Interviewer: How does a small protein grip a surface where charged, polar and greasy side chains sit side by side? That is the problem posed by this ArnR1-like winged helix-turn-helix domain-containing protein from Sulfodiicoccus acidiphilus.

The target sequence is MALMKYRRRTRLEIVKAILSTCKEGKSKTRIMRETNLNFRLTRRWVRRLVELKALNEFQGKYYTTDIGLEMLNKINEYELVRKAYRQIEMEIYDEIGSSKKVKRKLQQKN

The starting minibinder, 65 residues long, is MPVTDYDVAKAVKEHFEGREFTLEEVRQFIRDFLEEEGDDPELAEDYESFDDEELEEFIDWLKDI

Co-folded model of the target and the binder:
Amino acid sequence: MALMKYRRRTRLEIVKAILSTCKEGKSKTRIMRETNLNFRLTRRWVRRLVELKALNEFQGKYYTTDIGLEMLNKINEYELVRKAYRQIEMEIYDEIGSSKKVKRKLQQKN
Amino acid sequence: MPVTDYDVAKAVKEHFEGREFTLEEVRQFIRDFLEEEGDDPELAEDYESFDDEELEEFIDWLKDI
């Protein structure tokens, strides 16, 4: 299910934010501050990324691993492909959608 | 500007650092802080829903600030 663009971040956006900020070692609260994630999301995804070996914890700081960097590359590639897909979709939709003339009206109450 | 989770964490740390406290005192402080500073009911409800273990973990994170 697609998430609303503003106010809510997708799982990919969350992972991207955490792995990006942790390219240089960061404590949990620095991660929360820099990503502007709430406490529960930060805790959940830091734990998950350590389990996936995308982050490595050392002396209270979290470091993005080579696995984490590969994930970032895949996320960046996905975003480029999605952007291209949406552009093509919009071009087609503009050609077809400009002929959309279905309008809905509510009857006025008297 | 909207109140963030980091703002809550910083406020809690500044208020309670160097003091003895109970979990209920921390809950009440967060409740009061978000009533005054915040205007996001979902943020306030998130903190209200913390169980003791979760709140203790949150407090432990404050040591990093």

Designer: The site mixes lysine and arginines with small polar residues, a methionine and a phenylalanine. Every structure and outcome here is a prediction, not a measurement. The starting binder has no reliably predicted position on the target.

Interviewer: Take E54G, in the binder's fourth helix, with no known contacts. If we introduce it, should we expect improvement?

Designer: No, expect a decline. The mutant has no reliable position either, so contacts cannot explain it, though glycine generally destabilizes helices.

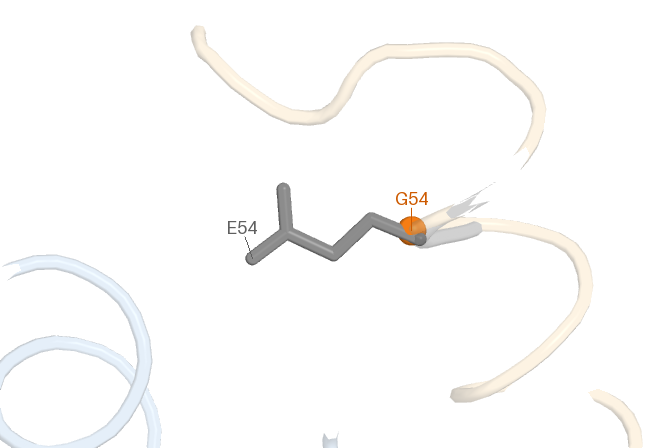
E54G, with the old binder laid onto the new pose and no target residue near enough to draw; close-ups show old side chains gray, new ones orange and target residues blue. In every panel, a dashed line is a polar contact in that particular model; some don't hold up in repeat predictions, and the text doesn't count them.

Interviewer: Y6L in the first helix comes with D46E in the third, neither with known partners. Is this predicted to be a gain-of-affinity pair?

Designer: No, predicted affinity falls. The docking stays uncertain, and neither replacement can be singled out.

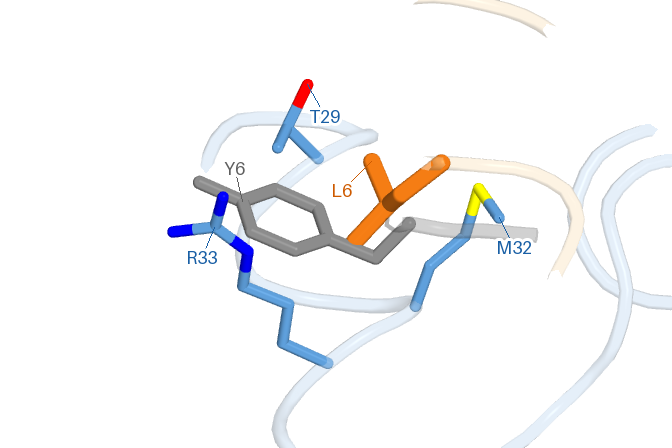
Y6L beside target T29, M32 and R33.

Interviewer: Rate E56R, a charge reversal in the fourth helix, again with no contacts to go on.

Designer: Beneficial, most likely, and this becomes the parent sequence. The binder now has a defined position, yet R56 makes no consistent contact with the target. The effect may be indirect, perhaps easing repulsion within a very acidic helix.

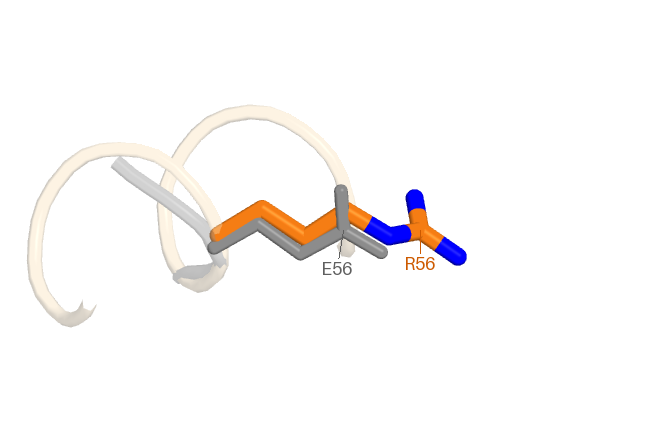
E56R, with no target residue close enough to draw.

Interviewer: Binder Y6 rests against target R33, and F50, in a loop, against target F39 and R40. Is a mutant with Y6M and F50L predicted to bind more weakly or more strongly?

Designer: Much more weakly, the prediction says. The model can no longer place the binder with confidence. Losing aromatic packing could be responsible, but either replacement might be the cause.

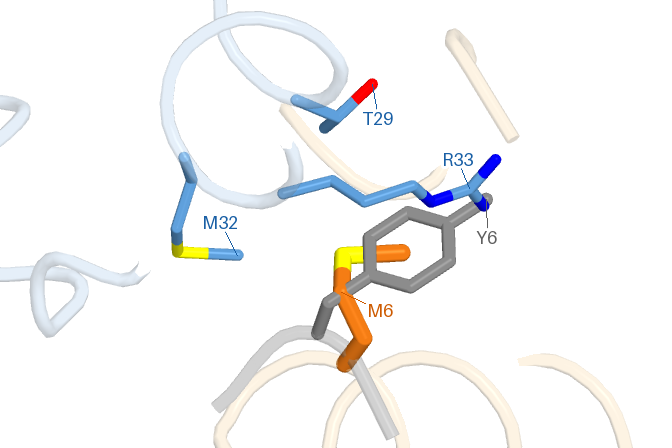
Y6M with target T29, M32 and R33.

Interviewer: D60, in the binder's fourth helix, only grazes target K28. Is D60F expected to enhance or reduce affinity?

Designer: It is expected to reduce it. F60 also just brushes K28, so the ring gains no real packing, and it presumably sacrifices some attraction to the lysine.

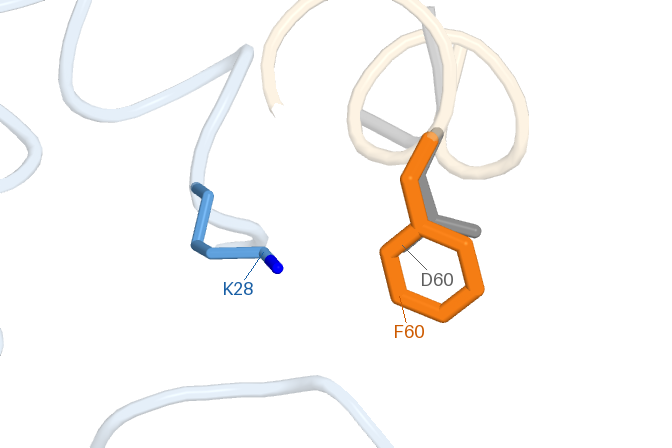
D60F near target K28.

Interviewer: Now Y6M comes with E54F. Y6 leans on target R33, while E54 lies against target R40 and R43, forming salt bridges with both. Is this predicted to make a weaker binder?

Designer: Yes, far weaker in the prediction, with no dependable docking. The missing salt bridges may matter. Y6M is shared with the earlier large decline, which makes it suspect, although it never appears alone.

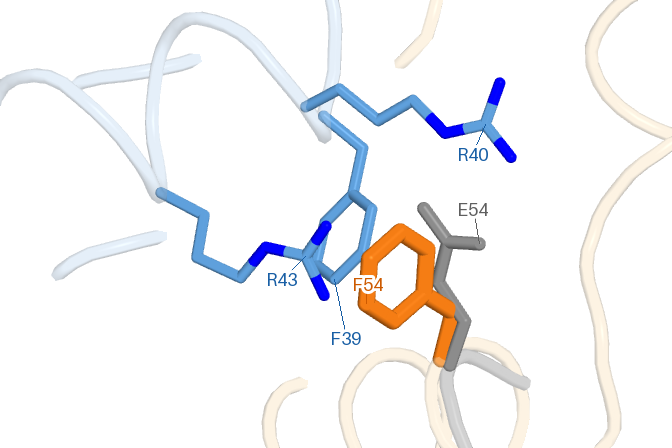
E54F laid onto the earlier design's pose, with target F39, R40 and R43.

Interviewer: D5, in the binder's first helix, touches target N38 and hydrogen-bonds to the backbone of F39. F50 sits against F39 and R40. If we introduce D5S and F50L, should we expect improvement?

Designer: Yes, a large improvement is expected, and both enter the parent sequence. S5 keeps only the N38 contact, and L50 only F39. Elsewhere, binder T4 reaches target N36, Y6 reaches T29, and D46 hydrogen-bonds to N38, while R40 loses its salt bridge with D46 and its packing with E54. The smaller side chains may let the binder settle differently. Credit belongs to the pair, but F50L is evidently tolerable here, adding to the suspicion of Y6M.

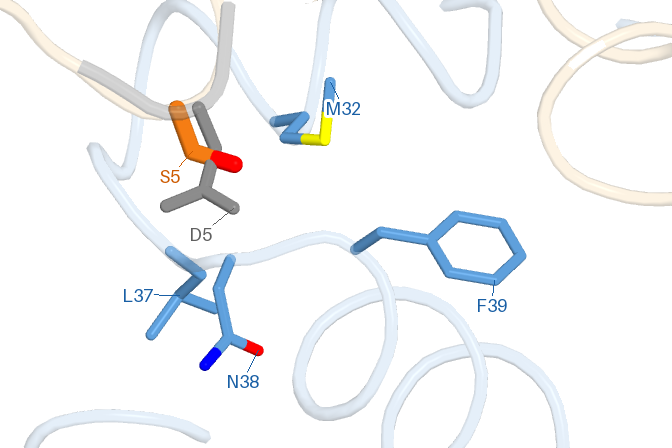
D5S among target M32, L37, N38 and F39.

Interviewer: Binder E54 still bridges to target R40 and R43 and lies along R43. D64, late in the same helix, touches target S27 and T29. Is E54L with D64E modelled as a gain-of-affinity pair?

Designer: Yes, predicted affinity improves, and both are carried forward. L54 trades the salt bridges for packing against F39 and R43. E64 hydrogen-bonds to S27, T29 and the backbone of K28 and T29, packs against those last two, and forms a salt bridge with K28. Glutamate's extra carbon plausibly supplies the reach, while leucine suits the phenyl ring, though their shares cannot be separated.

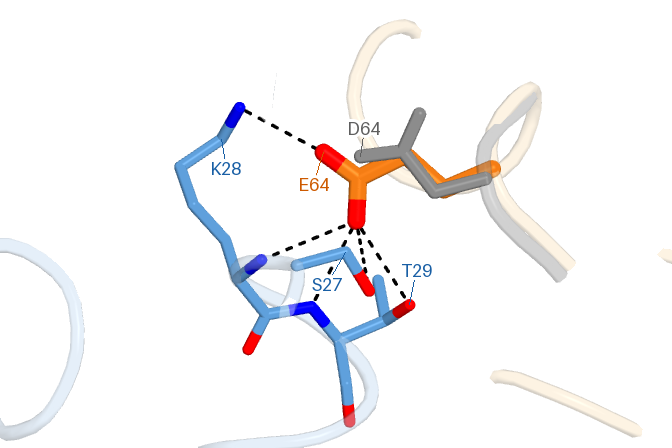
D64E with target S27, K28 and T29.

Interviewer: Binder Y6 now covers target T29, M32 and R33, and D46 sits against N38, hydrogen-bonded to it. Rate Y6D with D46E.

Designer: Very harmful, most likely, despite new salt bridges from D6 to R33 and from E46 to R40. The tyrosine's packing and the N38 hydrogen bond are gone. Binder K10 comes close to the like-charged R33, W61 shifts toward M32, and E64 loosens its hold on K28. Exposed charge pairs apparently cannot repay the lost fit.

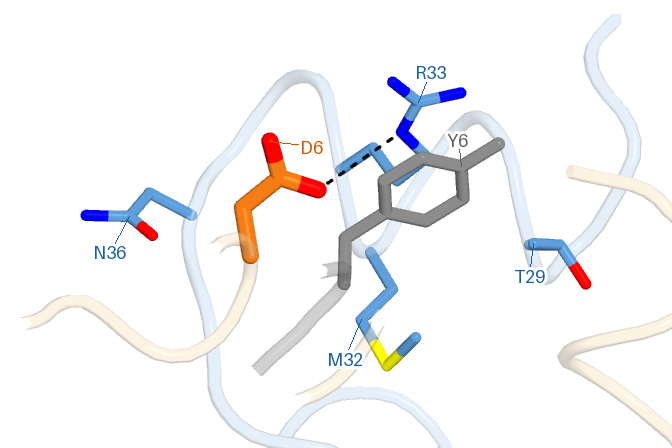
Y6D with target T29, M32, R33 and N36.

Interviewer: F58, in the binder's fourth helix, meets target F39, and the terminal I65 meets T29. Would predicted binding be weaker or stronger with F58Y and I65L?

Designer: It is predicted to be much weaker. Both keep their partners and S5 gains target M32, but Y6 leaves T29 and M32, and L54 leaves F39. The added hydroxyl or altered branching may nudge the binder out of register.

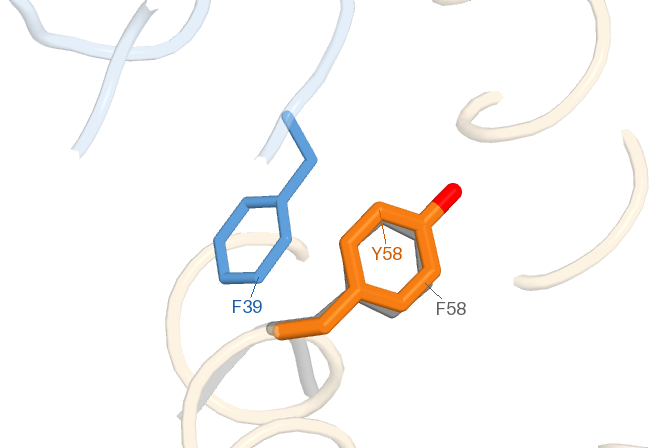
F58Y against target F39.

Interviewer: A9, in the binder's first helix, hardly reaches target M32, while D46 hydrogen-bonds to N38. Is A9V with D46N expected to enhance or reduce affinity?

Designer: It is expected to reduce it sharply. V9 does pack against M32, and L50 gains R40, but N46 touches N38 without the hydrogen bond. Binder T4, Y6 and L54 lose N36, M32 and F39, respectively. Valine may crowd the tyrosine, or the amide may be a poorer acceptor than the carboxylate.

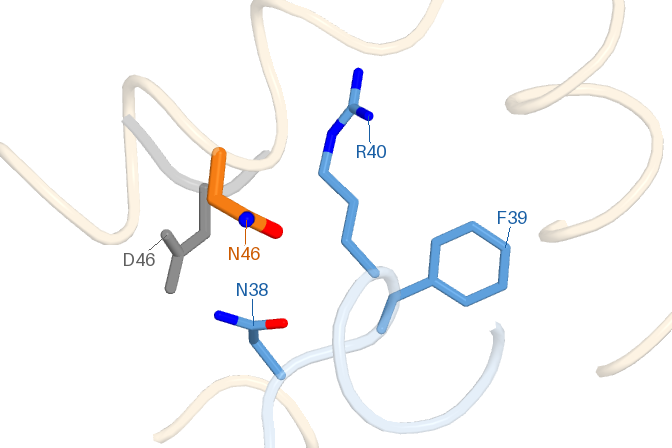
D46N near target N38, F39 and R40.

Interviewer: W61, in the binder's fourth helix, spans target K28, T29, F39, T42 and R43. Is W61I expected to make a weaker binder?

Designer: Yes, it is predicted to be weaker. I61 keeps K28, T29 and F39 but falls short of T42 and R43. Binder E64 settles against S27 and loses its K28 salt bridge and packing, and Y6 loses M32. The broad indole probably fills space that isoleucine cannot.

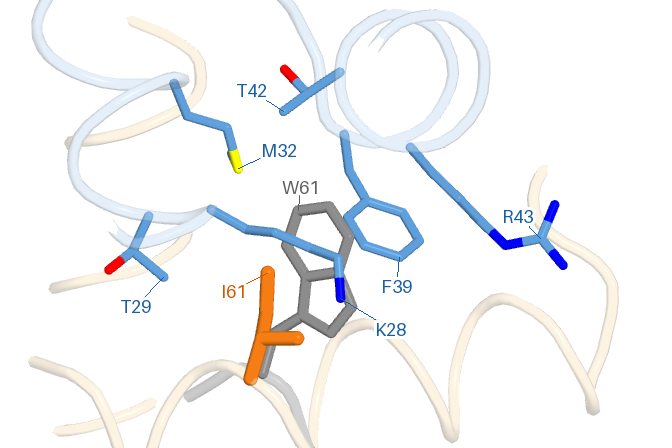
W61I among target K28, T29, M32, F39, T42 and R43.

Interviewer: The binder's loop residue L50 rests on target F39. If we introduce L50V, should we expect improvement?

Designer: No, expect a steep decline. V50 misses F39 and merely skims R40. Binder S5 gains a hydrogen bond to the F39 backbone, but L54 loses F39 and T4 loses N36. Valine seems too short to support this hydrophobic cluster.

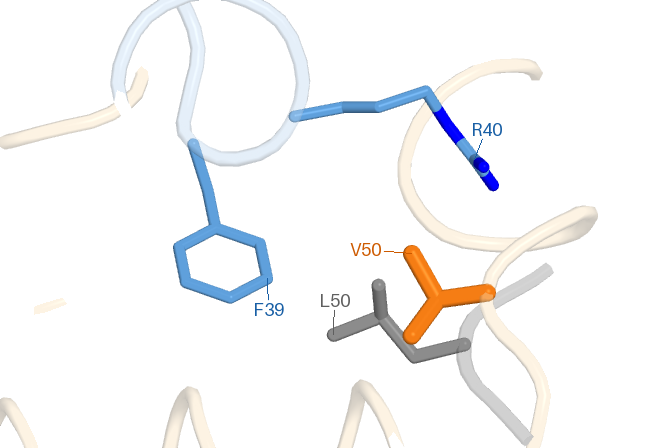
L50V with target F39 and R40.

Interviewer: Binder D46 hydrogen-bonds to target N38. E57, in the fourth helix, lies against F39 and R43, with a salt bridge to the arginine. Is D46L with E57K predicted to be a gain-of-affinity pair?

Designer: No, predicted affinity drops greatly, and no credible binding position remains. Leucine cannot make that hydrogen bond, and lysine would face a like charge. Either could be enough.

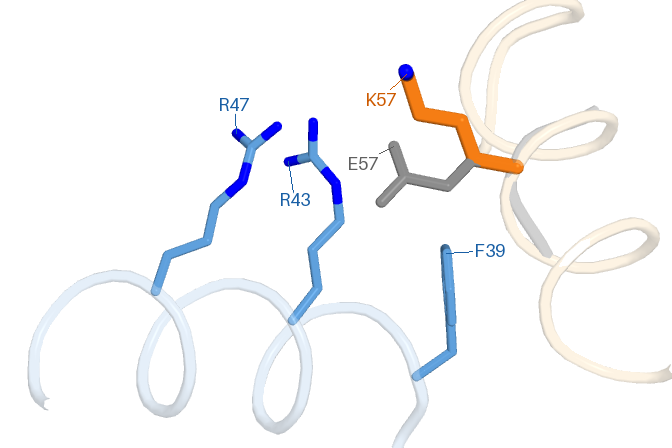
E57K laid onto the earlier design's pose, with target F39, R43 and R47.

Interviewer: Binder W61 stretches from target K28 to R43, and E64 holds S27, K28 and T29 through its polar network. Rate W61M with E64D.

Designer: Strongly harmful, most likely. M61 touches K28, T29, M32 and F39 but, like isoleucine, misses T42 and R43. D64 only rests against T29, without hydrogen bonds or a salt bridge, and L54 loses F39. Both replacements appear to lack the necessary reach.

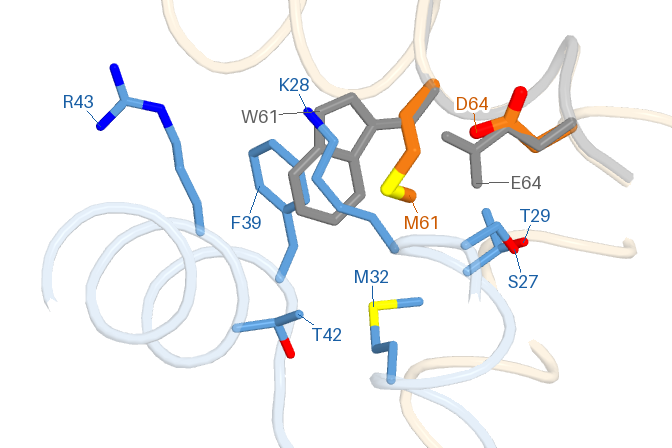
W61M and E64D with target S27, K28, T29, M32, F39, T42 and R43.

Interviewer: S49, in the binder's third helix, hydrogen-bonds to target R40 through its backbone and side chain. Is the S49T mutant expected to bind more weakly than the parent sequence, or more strongly?

Designer: Probably neither; they are predicted to be roughly equal, and the parent sequence keeps serine. T49 makes the same bonds, so the extra methyl seems to fit without contributing.

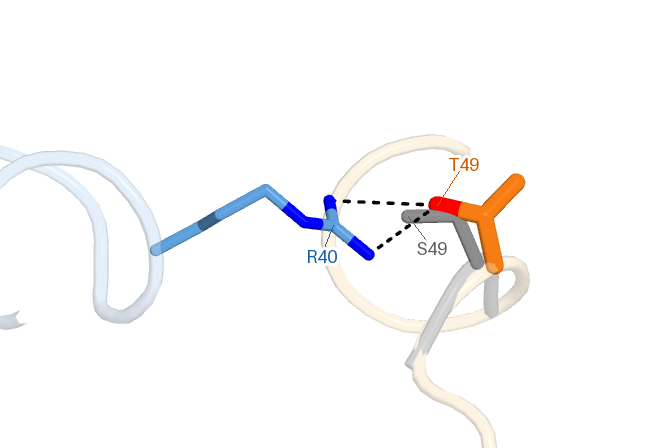
S49T beside target R40.

Interviewer: Binder L50 and E57 both touch target F39, and E57 also pairs with R43. Is L50I with E57L expected to enhance or reduce affinity?

Designer: It is expected to reduce it greatly, and the docking becomes uncertain. Isoleucine branches near the backbone, as valine does, and may fit poorly, while L57 cannot form the salt bridge. Their effects are entangled.

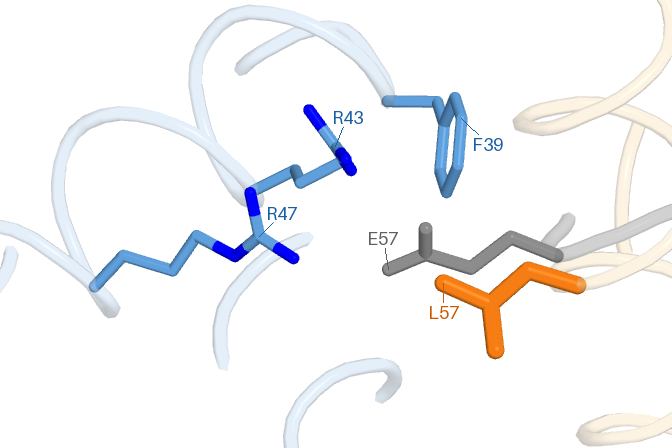
E57L laid onto the earlier design's pose, with target F39, R43 and R47.

Interviewer: Binder Y6 lies across target T29, M32 and R33, and S49 bonds to R40. Is Y6R with S49A predicted to make a weaker binder?

Designer: Yes, it is modelled as far weaker, with no trustworthy placement. R6 would bring positive charge toward R33, and A49 lacks the hydroxyl for R40. Both are plausible causes.

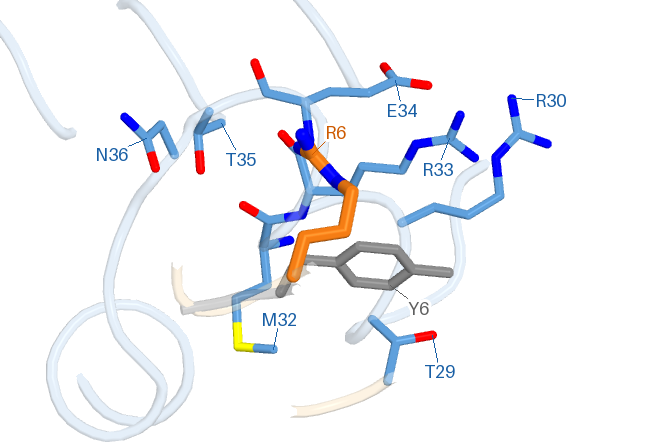
Y6R laid onto the earlier design's pose, with target residues including T29, R30, M32 and R33.

Interviewer: Which design comes out best overall?

Designer: The one carrying D5S, F50L, E54L, E56R and D64E. It has a confidently modelled interface and is predicted to bind far better than the start.

Its sequence is MPVTSYDVAKAVKEHFEGREFTLEEVRQFIRDFLEEEGDDPELAEDYESLDDELLREFIDWLKEI

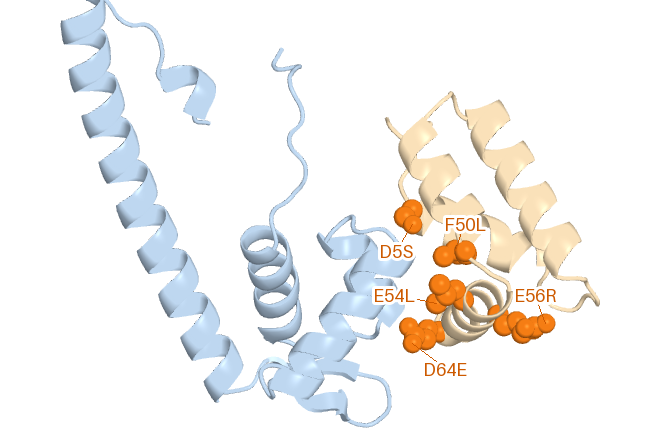
The final complex, with the target pale blue, the binder pale orange and side chains that differ from the start as orange spheres.

Interviewer: So what does this target want from a binder?

Designer: The predictions favor a hydrophobic cluster around target F39, built from binder L50, L54, F58 and W61. Single replacements give the clearest support for leucine at 50 and tryptophan at 61. Around that cluster, they favor glutamate at 64 for target S27, K28 and T29, glutamate at 57 for R43, aspartate at 46 and a small serine at 5 for N38, and tyrosine at 6 across T29, M32 and R33. Those preferences are less certain because they come from paired replacements. Serine or threonine at 49 suits R40, and arginine at 56 seems to help from outside the interface.

They argue against shortening the side chains at 50, 61 and 64, putting positive charge opposite the target's arginines, giving up the tyrosine's packing for a salt bridge, and adding a greasy ring at 60, where it finds little to touch.